# Mutations in a nanobody designed against a GRAM domain-containing protein

Target, a GRAM domain-containing protein from Gammaproteobacteria: MESQTIKSTVAAVQNGVARADGKLSLTVSDLSFVPYNTQLGLGPYSIPRGEITKVEKCLGKGGGIMPVTRDALRITLDGGKQFEFILANPEDWLALLTA

Starting nanobody, numbered sequentially along its chain: QVQLAETGGGLVQPGGARTLSCAASESISSFPLMGWYRQAPGKPRELVAEITSGGSTDYGDSLKGRFTISRDNAANTVNLQMNNLAPEDTALYYCNAERRDGGGFGEYWGQGTQVTVSS

In silico complex, binder last:
Amino acid sequence: MESQTIKSTVAAVQNGVARADGKLSLTVSDLSFVPYNTQLGLGPYSIPRGEITKVEKCLGKGGGIMPVTRDALRITLDGGKQFEFILANPEDWLALLTA
Amino acid sequence: QVQLAETGGGLVQPGGARTLSCAASESISSFPLMGWYRQAPGKPRELVAEITSGGSTDYGDSLKGRFTISRDNAANTVNLQMNNLAPEDTALYYCNAERRDGGGFGEYWGQGTQVTVSS
Repeated sequence: MESQTIKSTVAAVQNGVARADGKLSLTVSDLSFVPYNTQLGLGPYSIPRGEITKVEKCLGKGGGIMPVTRDALRITLDGGKQFEFILANPEDWLALLTA
Repeated sequence: QVQLAETGGGLVQPGGARTLSCAASESISSFPLMGWYRQAPGKPRELVAEITSGGSTDYGDSLKGRFTISRDNAANTVNLQMNNLAPEDTALYYCNAERRDGGGFGEYWGQGTQVTVSS
């Protein structure tokens, strides 16, 4: 095995009103999300770290219009594709992803 | 307030074995993910092992085969069996637990327990 997991966490990916819980894992090369329930149609995602152009805090919406938490990150890729993850301690993940 | 307490650290000779235990102030079944991390001086914190509430495990790449994580529901602990310890395993070992908390997630850490492998 060529990569060490630096950190993993329970997270939820959100896309509009849809969201799925899963495990978010970081290695030196990739950020990966594997949903716990594959029937929800969100993920898995494998994000090469070299394609990430921006990481910022955002609001978690819990599948509705109103925010339910401030503990979320938005990750922007080359070409403009974005992923949003609700997770604990987003500042720690922001630091890891921008280091 | 969730509290995690690590026990089992200390001084051990090379080649030795040690079991670390993490006791939780709430049922460990309430945490879909629990695990152990470690940090040696001057190095980043790294994943050692993690276990889901369903019993699935994952290990840091360099630790495979020497370390085993398990859940003990009767004792309400998550345990790390460490075998064939080397000086490179000297570190502060932390218990970690995570679950849903309101609209987001909570992440909880213990204070850490020191494992020192003499050279």

All structures and binding outcomes described here were computed predictions, not measurements.

## Design 1: Leu33Phe

Leu33, in the nanobody's CDR1, lay against the target's strand residues Thr9 and Val10. With phenylalanine there, the model judged binding far less likely than for the starting design, which remained the running best. No reliable complex emerged, perhaps because the rigid ring needed more room than leucine.

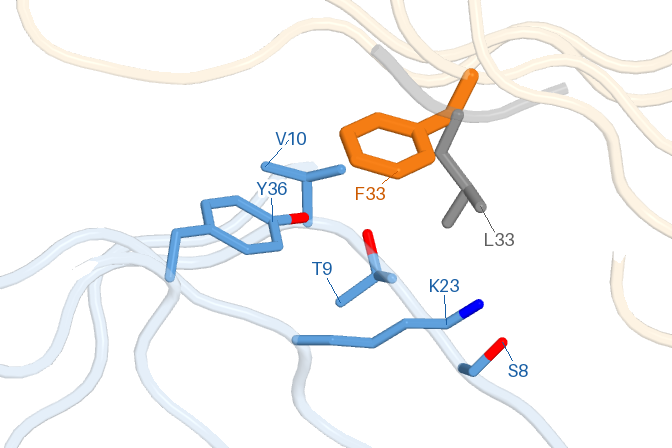
Leu33Phe near target Ser8, Thr9 and Val10, with the old side chain gray, the new one orange and target residues blue. Dashes in these pictures mark polar contacts in a single prediction; the text counts only contacts that most of the models share.

## Design 2: Glu98Gln/Arg100Trp

In CDR3, Glu98 packed against and hydrogen-bonded to target Thr9, and also bonded to the Val10 backbone. Arg100 formed a salt bridge with target Asp21, close to the like-charged Arg19. The double mutant was less likely to bind, by the model, and was set aside. Its placement was uncertain; losing the salt bridge may have contributed, but the mutations were not separated.

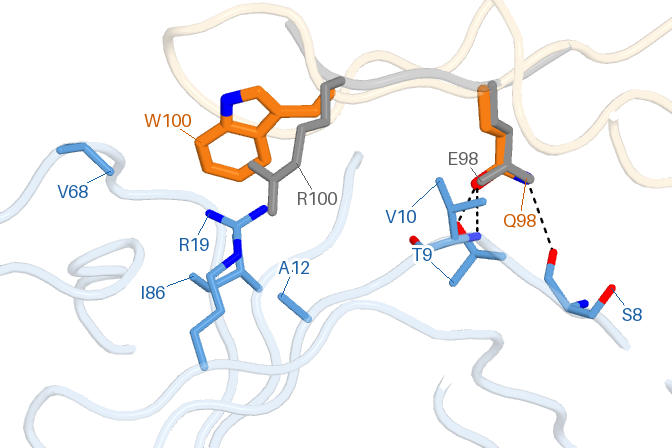
Glu98Gln/Arg100Trp with target Thr9, Val10 and Arg19.

## Design 3: Tyr59His/Gly103Trp

Tyr59 in CDR2 had no steady contact, while Gly103 in CDR3 grazed target Val68, Thr69 and Ile86. Binding became more likely in the model, making this the running best. His59 had no steady contact either, but Trp103 rested on target Gly62 and Val68. The nanobody's framework Asp61 also traded a backbone hydrogen bond to target Gln4 for a bond to Ser3. Added nonpolar contact was a plausible explanation, though neither mutation was tested alone.

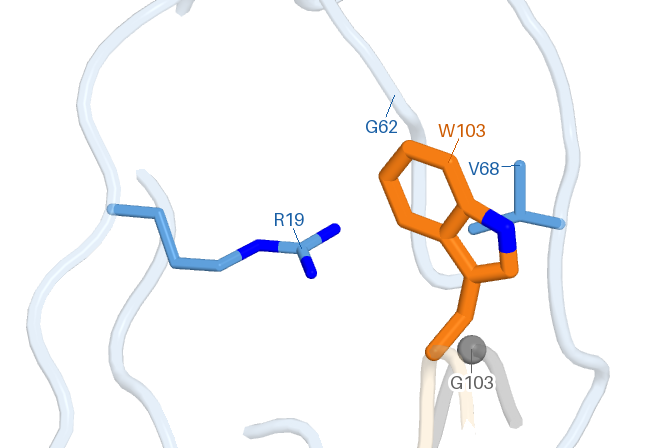
Gly103Trp with target Arg19, Gly62 and Val68.

## Design 4: Phe105Gln

Phe105 in CDR3 covered a nonpolar target patch formed by Val10, Ala11, Ala12, Ile86, Leu87 and Ala88. Glutamine left the nanobody far less likely to bind, by the model, and was rejected. No dependable binding arrangement was found. A polar amide was probably ill suited to burial against these hydrocarbon side chains.

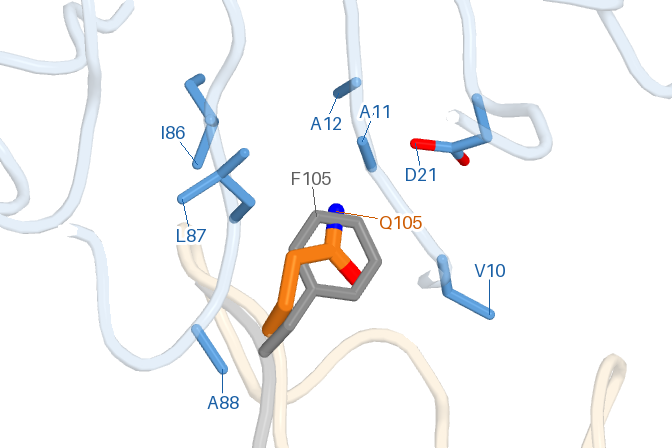
Phe105Gln with target Val10, Ala11, Ala12, Ile86, Leu87 and Ala88.

## Design 5: Leu33Met/Asp58Gly/Phe105Ser

Leu33 contacted target Thr9 and Val10, Asp58 in CDR2 brushed target Lys23, and Phe105 occupied the nonpolar patch. The predicted likelihood of binding fell sharply, so the running best stood. The model could not place this variant with confidence. Small, polar serine would cover the patch poorly, although the other mutations may have shared responsibility.

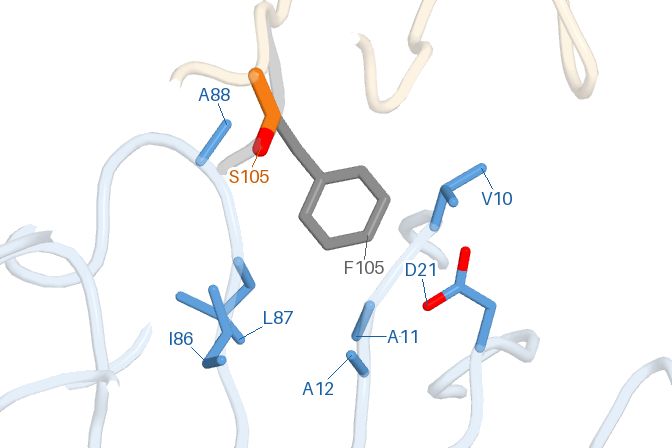
Phe105Ser laid onto the earlier design's pose, with target Val10, Ile86 and Leu87.

## Design 6: Arg100Phe/Gly104Thr

Arg100 paired with target Asp21, and its CDR3 neighbour Gly104 only skimmed target Ile86. According to the model, the variant was far less likely to bind, and it was dropped. It had no well-defined position on the target. Phenylalanine could not supply the salt bridge, and branched threonine might have constrained the loop.

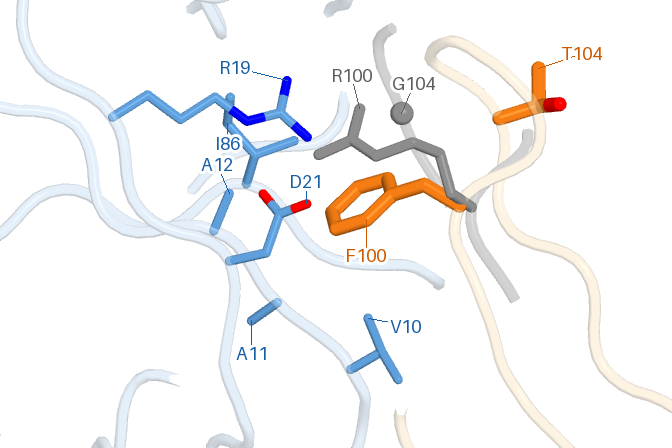
Arg100Phe/Gly104Thr with target Arg19, Asp21 and Ile86.

## Design 7: Pro32Phe/Phe105Leu/Gly106Ala

Pro32 in CDR1 lightly touched target Val10. In CDR3, Phe105 sat on the nonpolar patch and Gly106 grazed target Ala88. The model rated binding much less likely, and none of these mutations was kept. Without a trustworthy complex, the cause stayed unclear: leucine preserved nonpolar character, but replacing proline and glycine could have reshaped both loops.

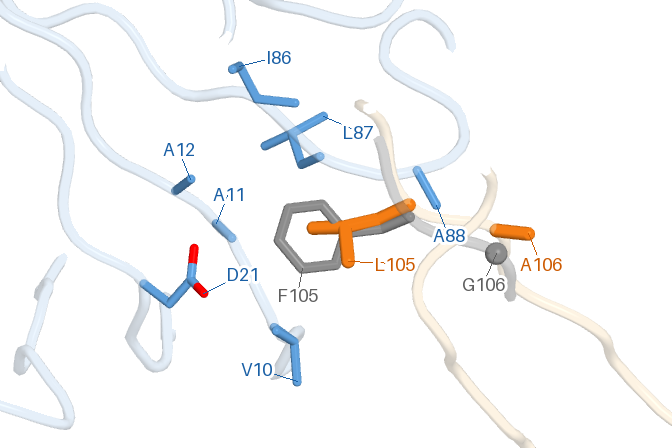
Phe105Leu/Gly106Ala with target Val10, Ile86, Leu87 and Ala88.

## Design 8: Arg100Trp

Here Arg100, the salt-bridge partner of target Asp21, was replaced alone. The nanobody became far less likely to bind, by the model, and the running best was unchanged. No convincing pose remained. In this background, which still carried Glu98, a bulky neutral ring apparently could not substitute for the charge pair.

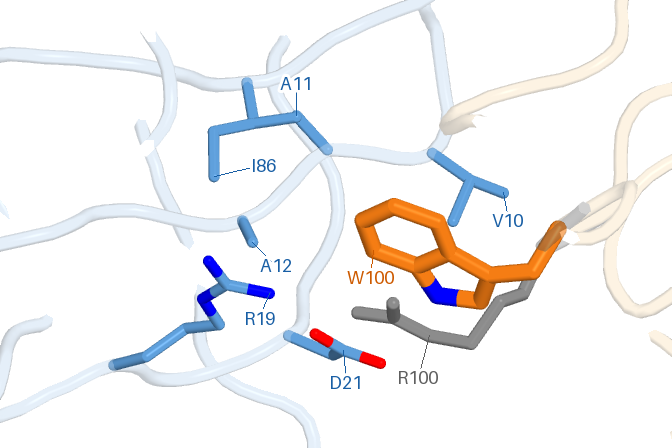
Arg100Trp laid onto the earlier design's pose, with target Arg19 and Asp21.

## Design 9: Leu33Ile/Phe105Tyr/Gly106Asp

Leu33 lay on target Thr9 and Val10, Phe105 spanned the nonpolar patch, and Gly106 just reached target Ala88. Modelled binding was far less likely, and the combination was discarded. Ile33 retained only Val10, while Asp106 still scarcely met Ala88. Tyr105 hydrogen-bonded to target Arg19, Asp21 and the Ala11 backbone but lost Leu87 and Ala88. The new polar bonds may not have repaid the lost packing or the introduction of a charge beside the patch.

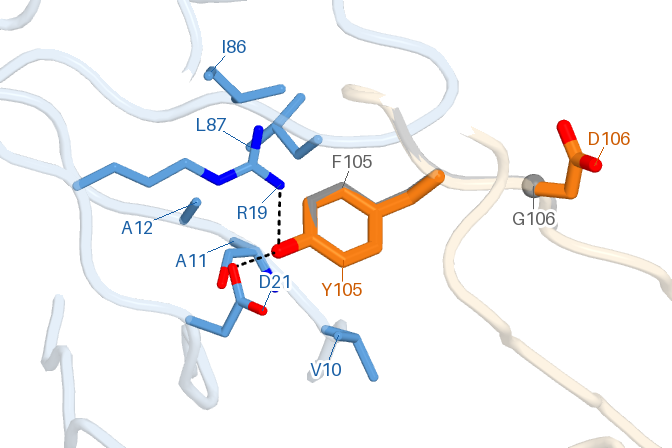
Phe105Tyr/Gly106Asp with target Ala11, Arg19, Asp21 and Leu87.

## Design 10: Phe105Leu/Glu107Leu

Besides Phe105 on its patch, this design altered Glu107 in CDR3, which formed a salt bridge with target Lys7 and a hydrogen bond with Asn89, near the like-charged helix residue Asp92. The model found binding much less likely, leaving the running best in place. The complex was not reliably predicted. Leucine at 107 could make neither polar interaction, which plausibly compounded the loss of the ring at 105.

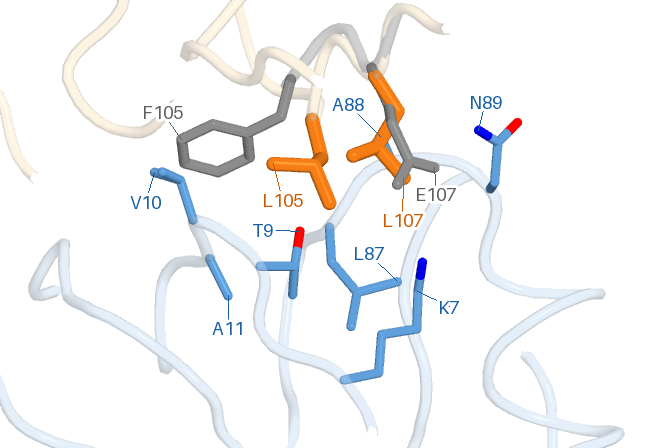
Phe105Leu/Glu107Leu laid onto the earlier design's pose, with target Lys7, Val10 and Asn89.

## Design 11: Glu98Asn/Arg100Trp

Glu98 bonded to target Thr9 and the Val10 backbone, while Arg100 paired with target Asp21. This variant was more likely to bind, by the model, and became the running best. Asn98 kept a hydrogen bond to Thr9 and packed against Val10; Trp100 only brushed Arg19 and Asp21. Since Arg100Trp alone had fared very badly, Asn98 made the difference in this background. The unfavorable result with Gln98 in design 2 suggested that a shorter side chain mattered, beyond simply removing the charge.

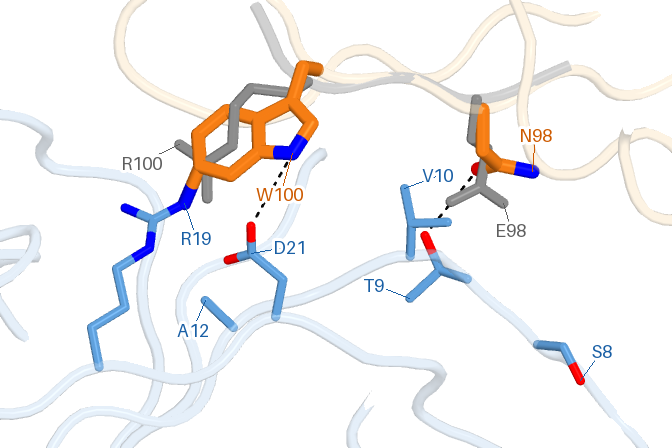
Glu98Asn/Arg100Trp with target Thr9, Val10, Arg19 and Asp21.

## Design 12: Gly54Asp

Gly54 in CDR2 had no persistent contact with the target. Aspartate left the predicted likelihood of binding about the same and was not adopted. It made no steady contact either, consistent with a position outside the interface.

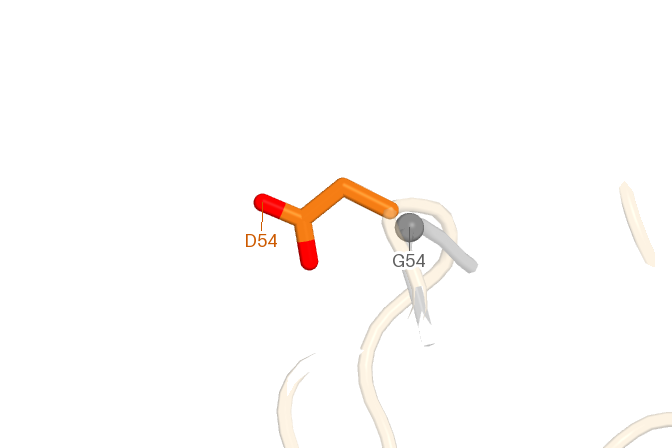
Gly54Asp, with no target residue close enough to be drawn.

## Design 13: Trp103Phe/Phe105Leu

Trp103 rested on target Val68, and Phe105 covered the nonpolar patch. The pair made binding less likely in the model and was not retained. Phe103 kept Val68 and gained a backbone hydrogen bond to target Arg19. Leu105 held target Val10, Ala11, Leu87 and Ala88 but lost Ala12 and Ile86. Poorer fit on the patch was possible, though the smaller ring at 103 could also have mattered.

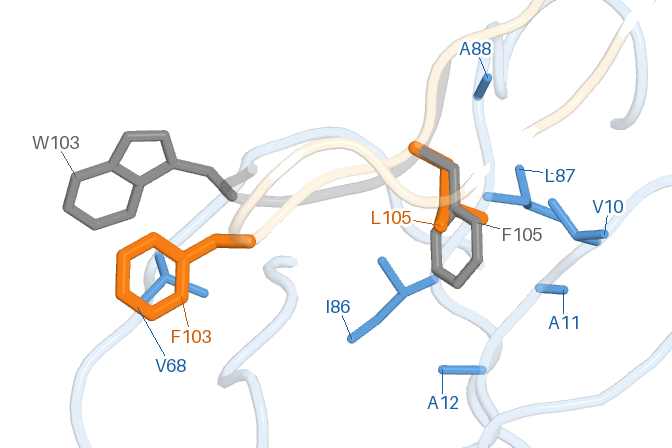
Trp103Phe/Phe105Leu with target Val10, Ala12, Val68 and Ile86.

## Design 14: Leu33Trp/Trp103His

Leu33 now nestled against target Ser8, Thr9, Val10 and Lys23, while Trp103 contacted target Val68. By the model, the variant was far less likely to bind, so the running best held. It could not be positioned reliably. Crowding at 33 would agree with design 1, although histidine also offered Val68 a smaller, more polar partner.

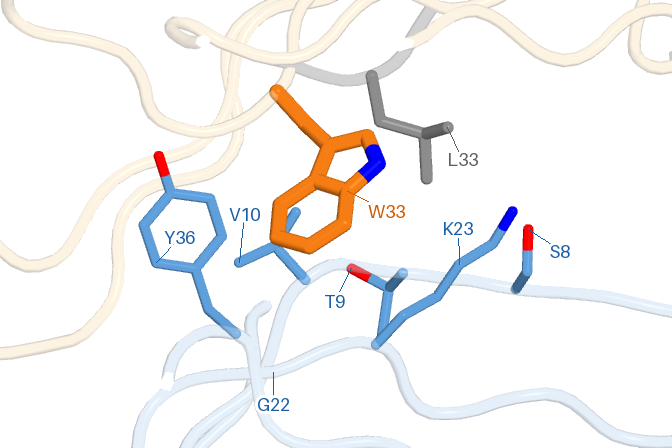
Leu33Trp with target Ser8, Thr9, Val10 and Lys23.

## Design 15: Gly54Asp/His59Phe/Gly104Phe

None of the replaced residues, Gly54 and His59 in CDR2 or Gly104 in CDR3, steadily touched the target. Together the mutations made binding more likely, by the model, and all passed into the new running best. Only Phe104 gained a contact, with the target's strand residue Thr69. Elsewhere, nanobody Asp58 gained a hydrogen bond to target Thr5 and Asp61 packed against target Gln4, while framework Leu47 lost its backbone bond to Gln4. Asp54 alone had been neutral, but the effects of the two phenylalanines could not be separated.

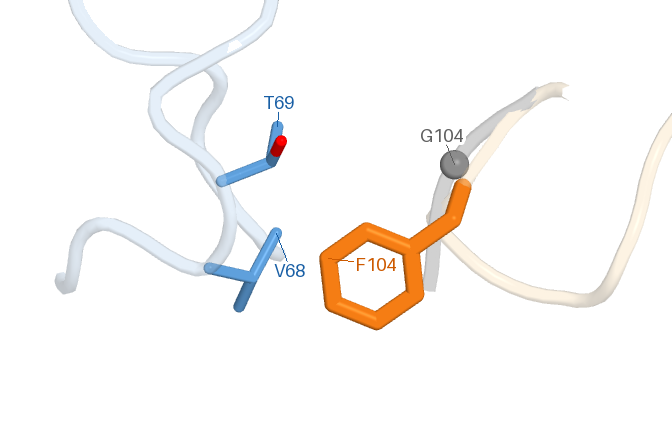
Gly104Phe with target Val68 and Thr69.

## Design 16: Asn98Phe/Trp103Gly/Phe104Gly

Asn98 hydrogen-bonded to target Thr9 and contacted Val10, Trp103 lay on target Gly62 and Val68, and Phe104 met target Thr69. The modelled chance of binding dropped steeply, and the variant was rejected. No credible complex formed. Phenylalanine at 98 could not keep the side-chain hydrogen bond and might have crowded the strand, while the glycines removed aromatic packing; the individual costs were unknown.

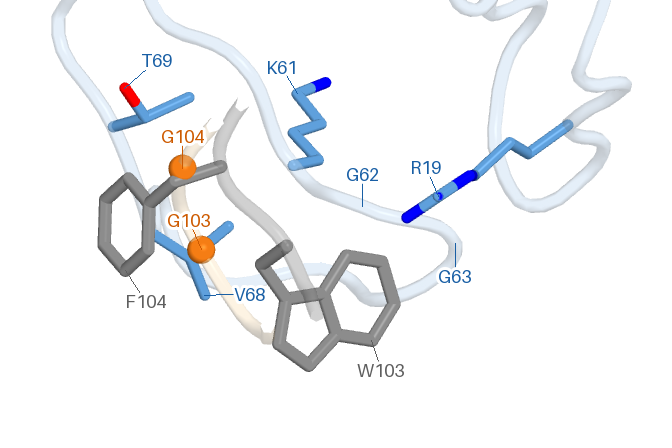
Trp103Gly/Phe104Gly with target Gly62, Val68 and Thr69.

## Design 17: Leu33Tyr

Leu33 packed against target Ser8, Thr9 and Lys23. With tyrosine, binding was far less likely according to the model, and leucine stayed. The pose was again uncertain. Alongside the phenylalanine and tryptophan variants, this suggested a space too confined for an aromatic ring.

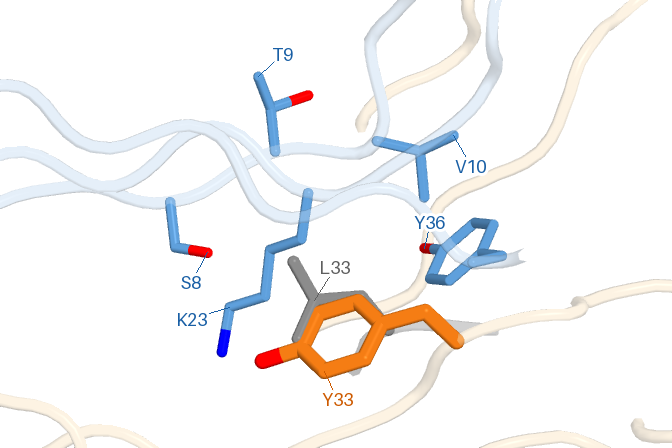
Leu33Tyr with target Ser8, Thr9 and Lys23.

## Design 18: Trp100Lys

In the running best, Trp100 packed against target Val10, Asp21 and Tyr36 and hydrogen-bonded to Asp21. Lysine made the nanobody more likely to bind, by the model, and gave a new running best. Lys100 relinquished Val10 and Tyr36 but lay against Asp21 and restored a salt bridge to it. Complementary charge apparently outweighed broader aromatic contact, in keeping with design 8.

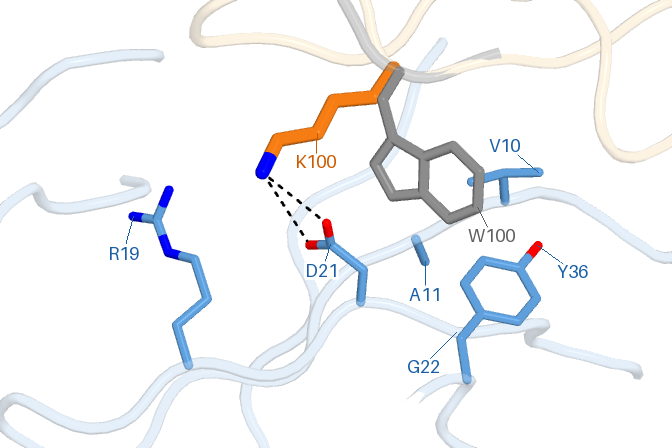
Trp100Lys with target Val10, Asp21 and Tyr36.

## Design 19: Trp103Gly/Phe105Pro

Trp103 contacted target Val68, and Phe105 covered the nonpolar patch. The model considered this variant about as likely to bind as the running best, which was kept. Gly103 merely grazed target Arg19, while Pro105 retained target Val10, Ala11, Ile86 and Leu87. The reduced contacts did not explain the unchanged outcome. Proline may have compensated by stiffening the loop while remaining nonpolar.

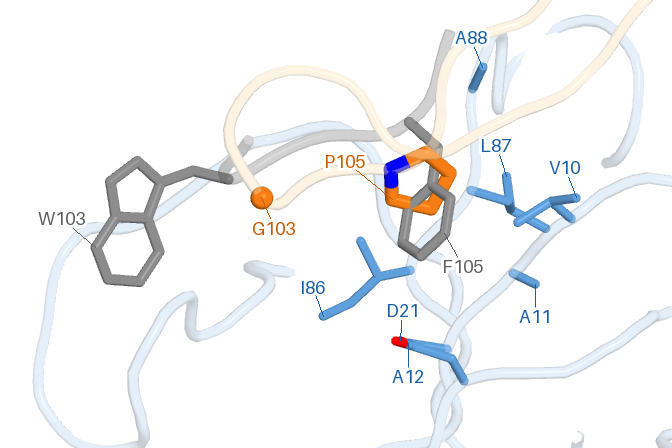
Trp103Gly/Phe105Pro with target Val10, Ala11, Ile86 and Leu87.

## The final nanobody and what the target favored

The best overall was design 18, which carried Gly54Asp/Tyr59Phe/Glu98Asn/Arg100Lys/Gly103Trp/Gly104Phe relative to the start. By the model, it was far more likely to bind than the starting nanobody, and its interface was predicted with confidence.

Final sequence: QVQLAETGGGLVQPGGARTLSCAASESISSFPLMGWYRQAPGKPRELVAEITSDGSTDFGDSLKGRFTISRDNAANTVNLQMNNLAPEDTALYYCNANRKDGWFFGEYWGQGTQVTVSS

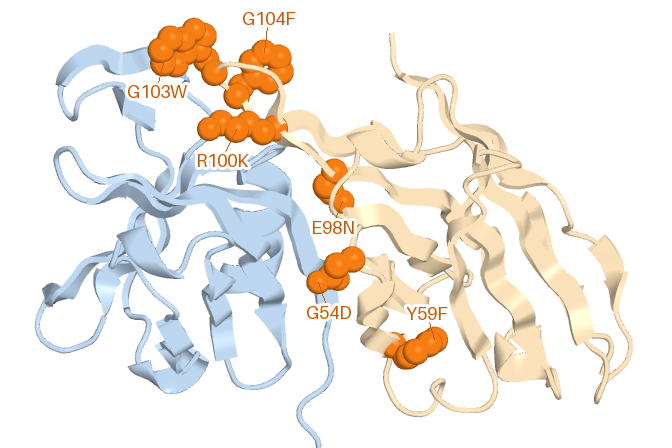
The final complex, with the target pale blue, the nanobody pale orange and side chains that differ from the start as orange spheres.

The predictions favored a close fit along the target strand running from Lys7 to Ala12. Leucine suited nanobody position 33, against target Ser8 and Thr9, and short, neutral asparagine suited 98, where it bonded to Thr9. Nanobody Pro32 rested on target Val10, while Tyr37 and Glu50, never mutated, hydrogen-bonded to target Ser8. Nanobody Leu47, Asp58 and Asp61 met the target loop at Gln4 and Thr5.

The target patch around Val10, Ile86 and Leu87 favored a nonpolar residue at nanobody position 105. Phenylalanine covered it most fully, although proline was tolerated together with Gly103. Aromatic residues at 103 and 104 accompanied predicted gains, but Trp103 was dispensable in that proline variant, and Phe104's contact was not seen in the final interface. Complementary charges completed the site: nanobody Lys100 paired with target Asp21, Glu107 with target Lys7, and Glu50 with target Lys23.

The predictions argued against aromatic rings at 33, polar residues at 105, and giving up the positive charge at 100 without a compensating change such as Asn98. More tentatively, because these mutations came only in combinations, they disfavored leucine at 105, glutamine or phenylalanine at 98, and replacing Gly106 or Glu107.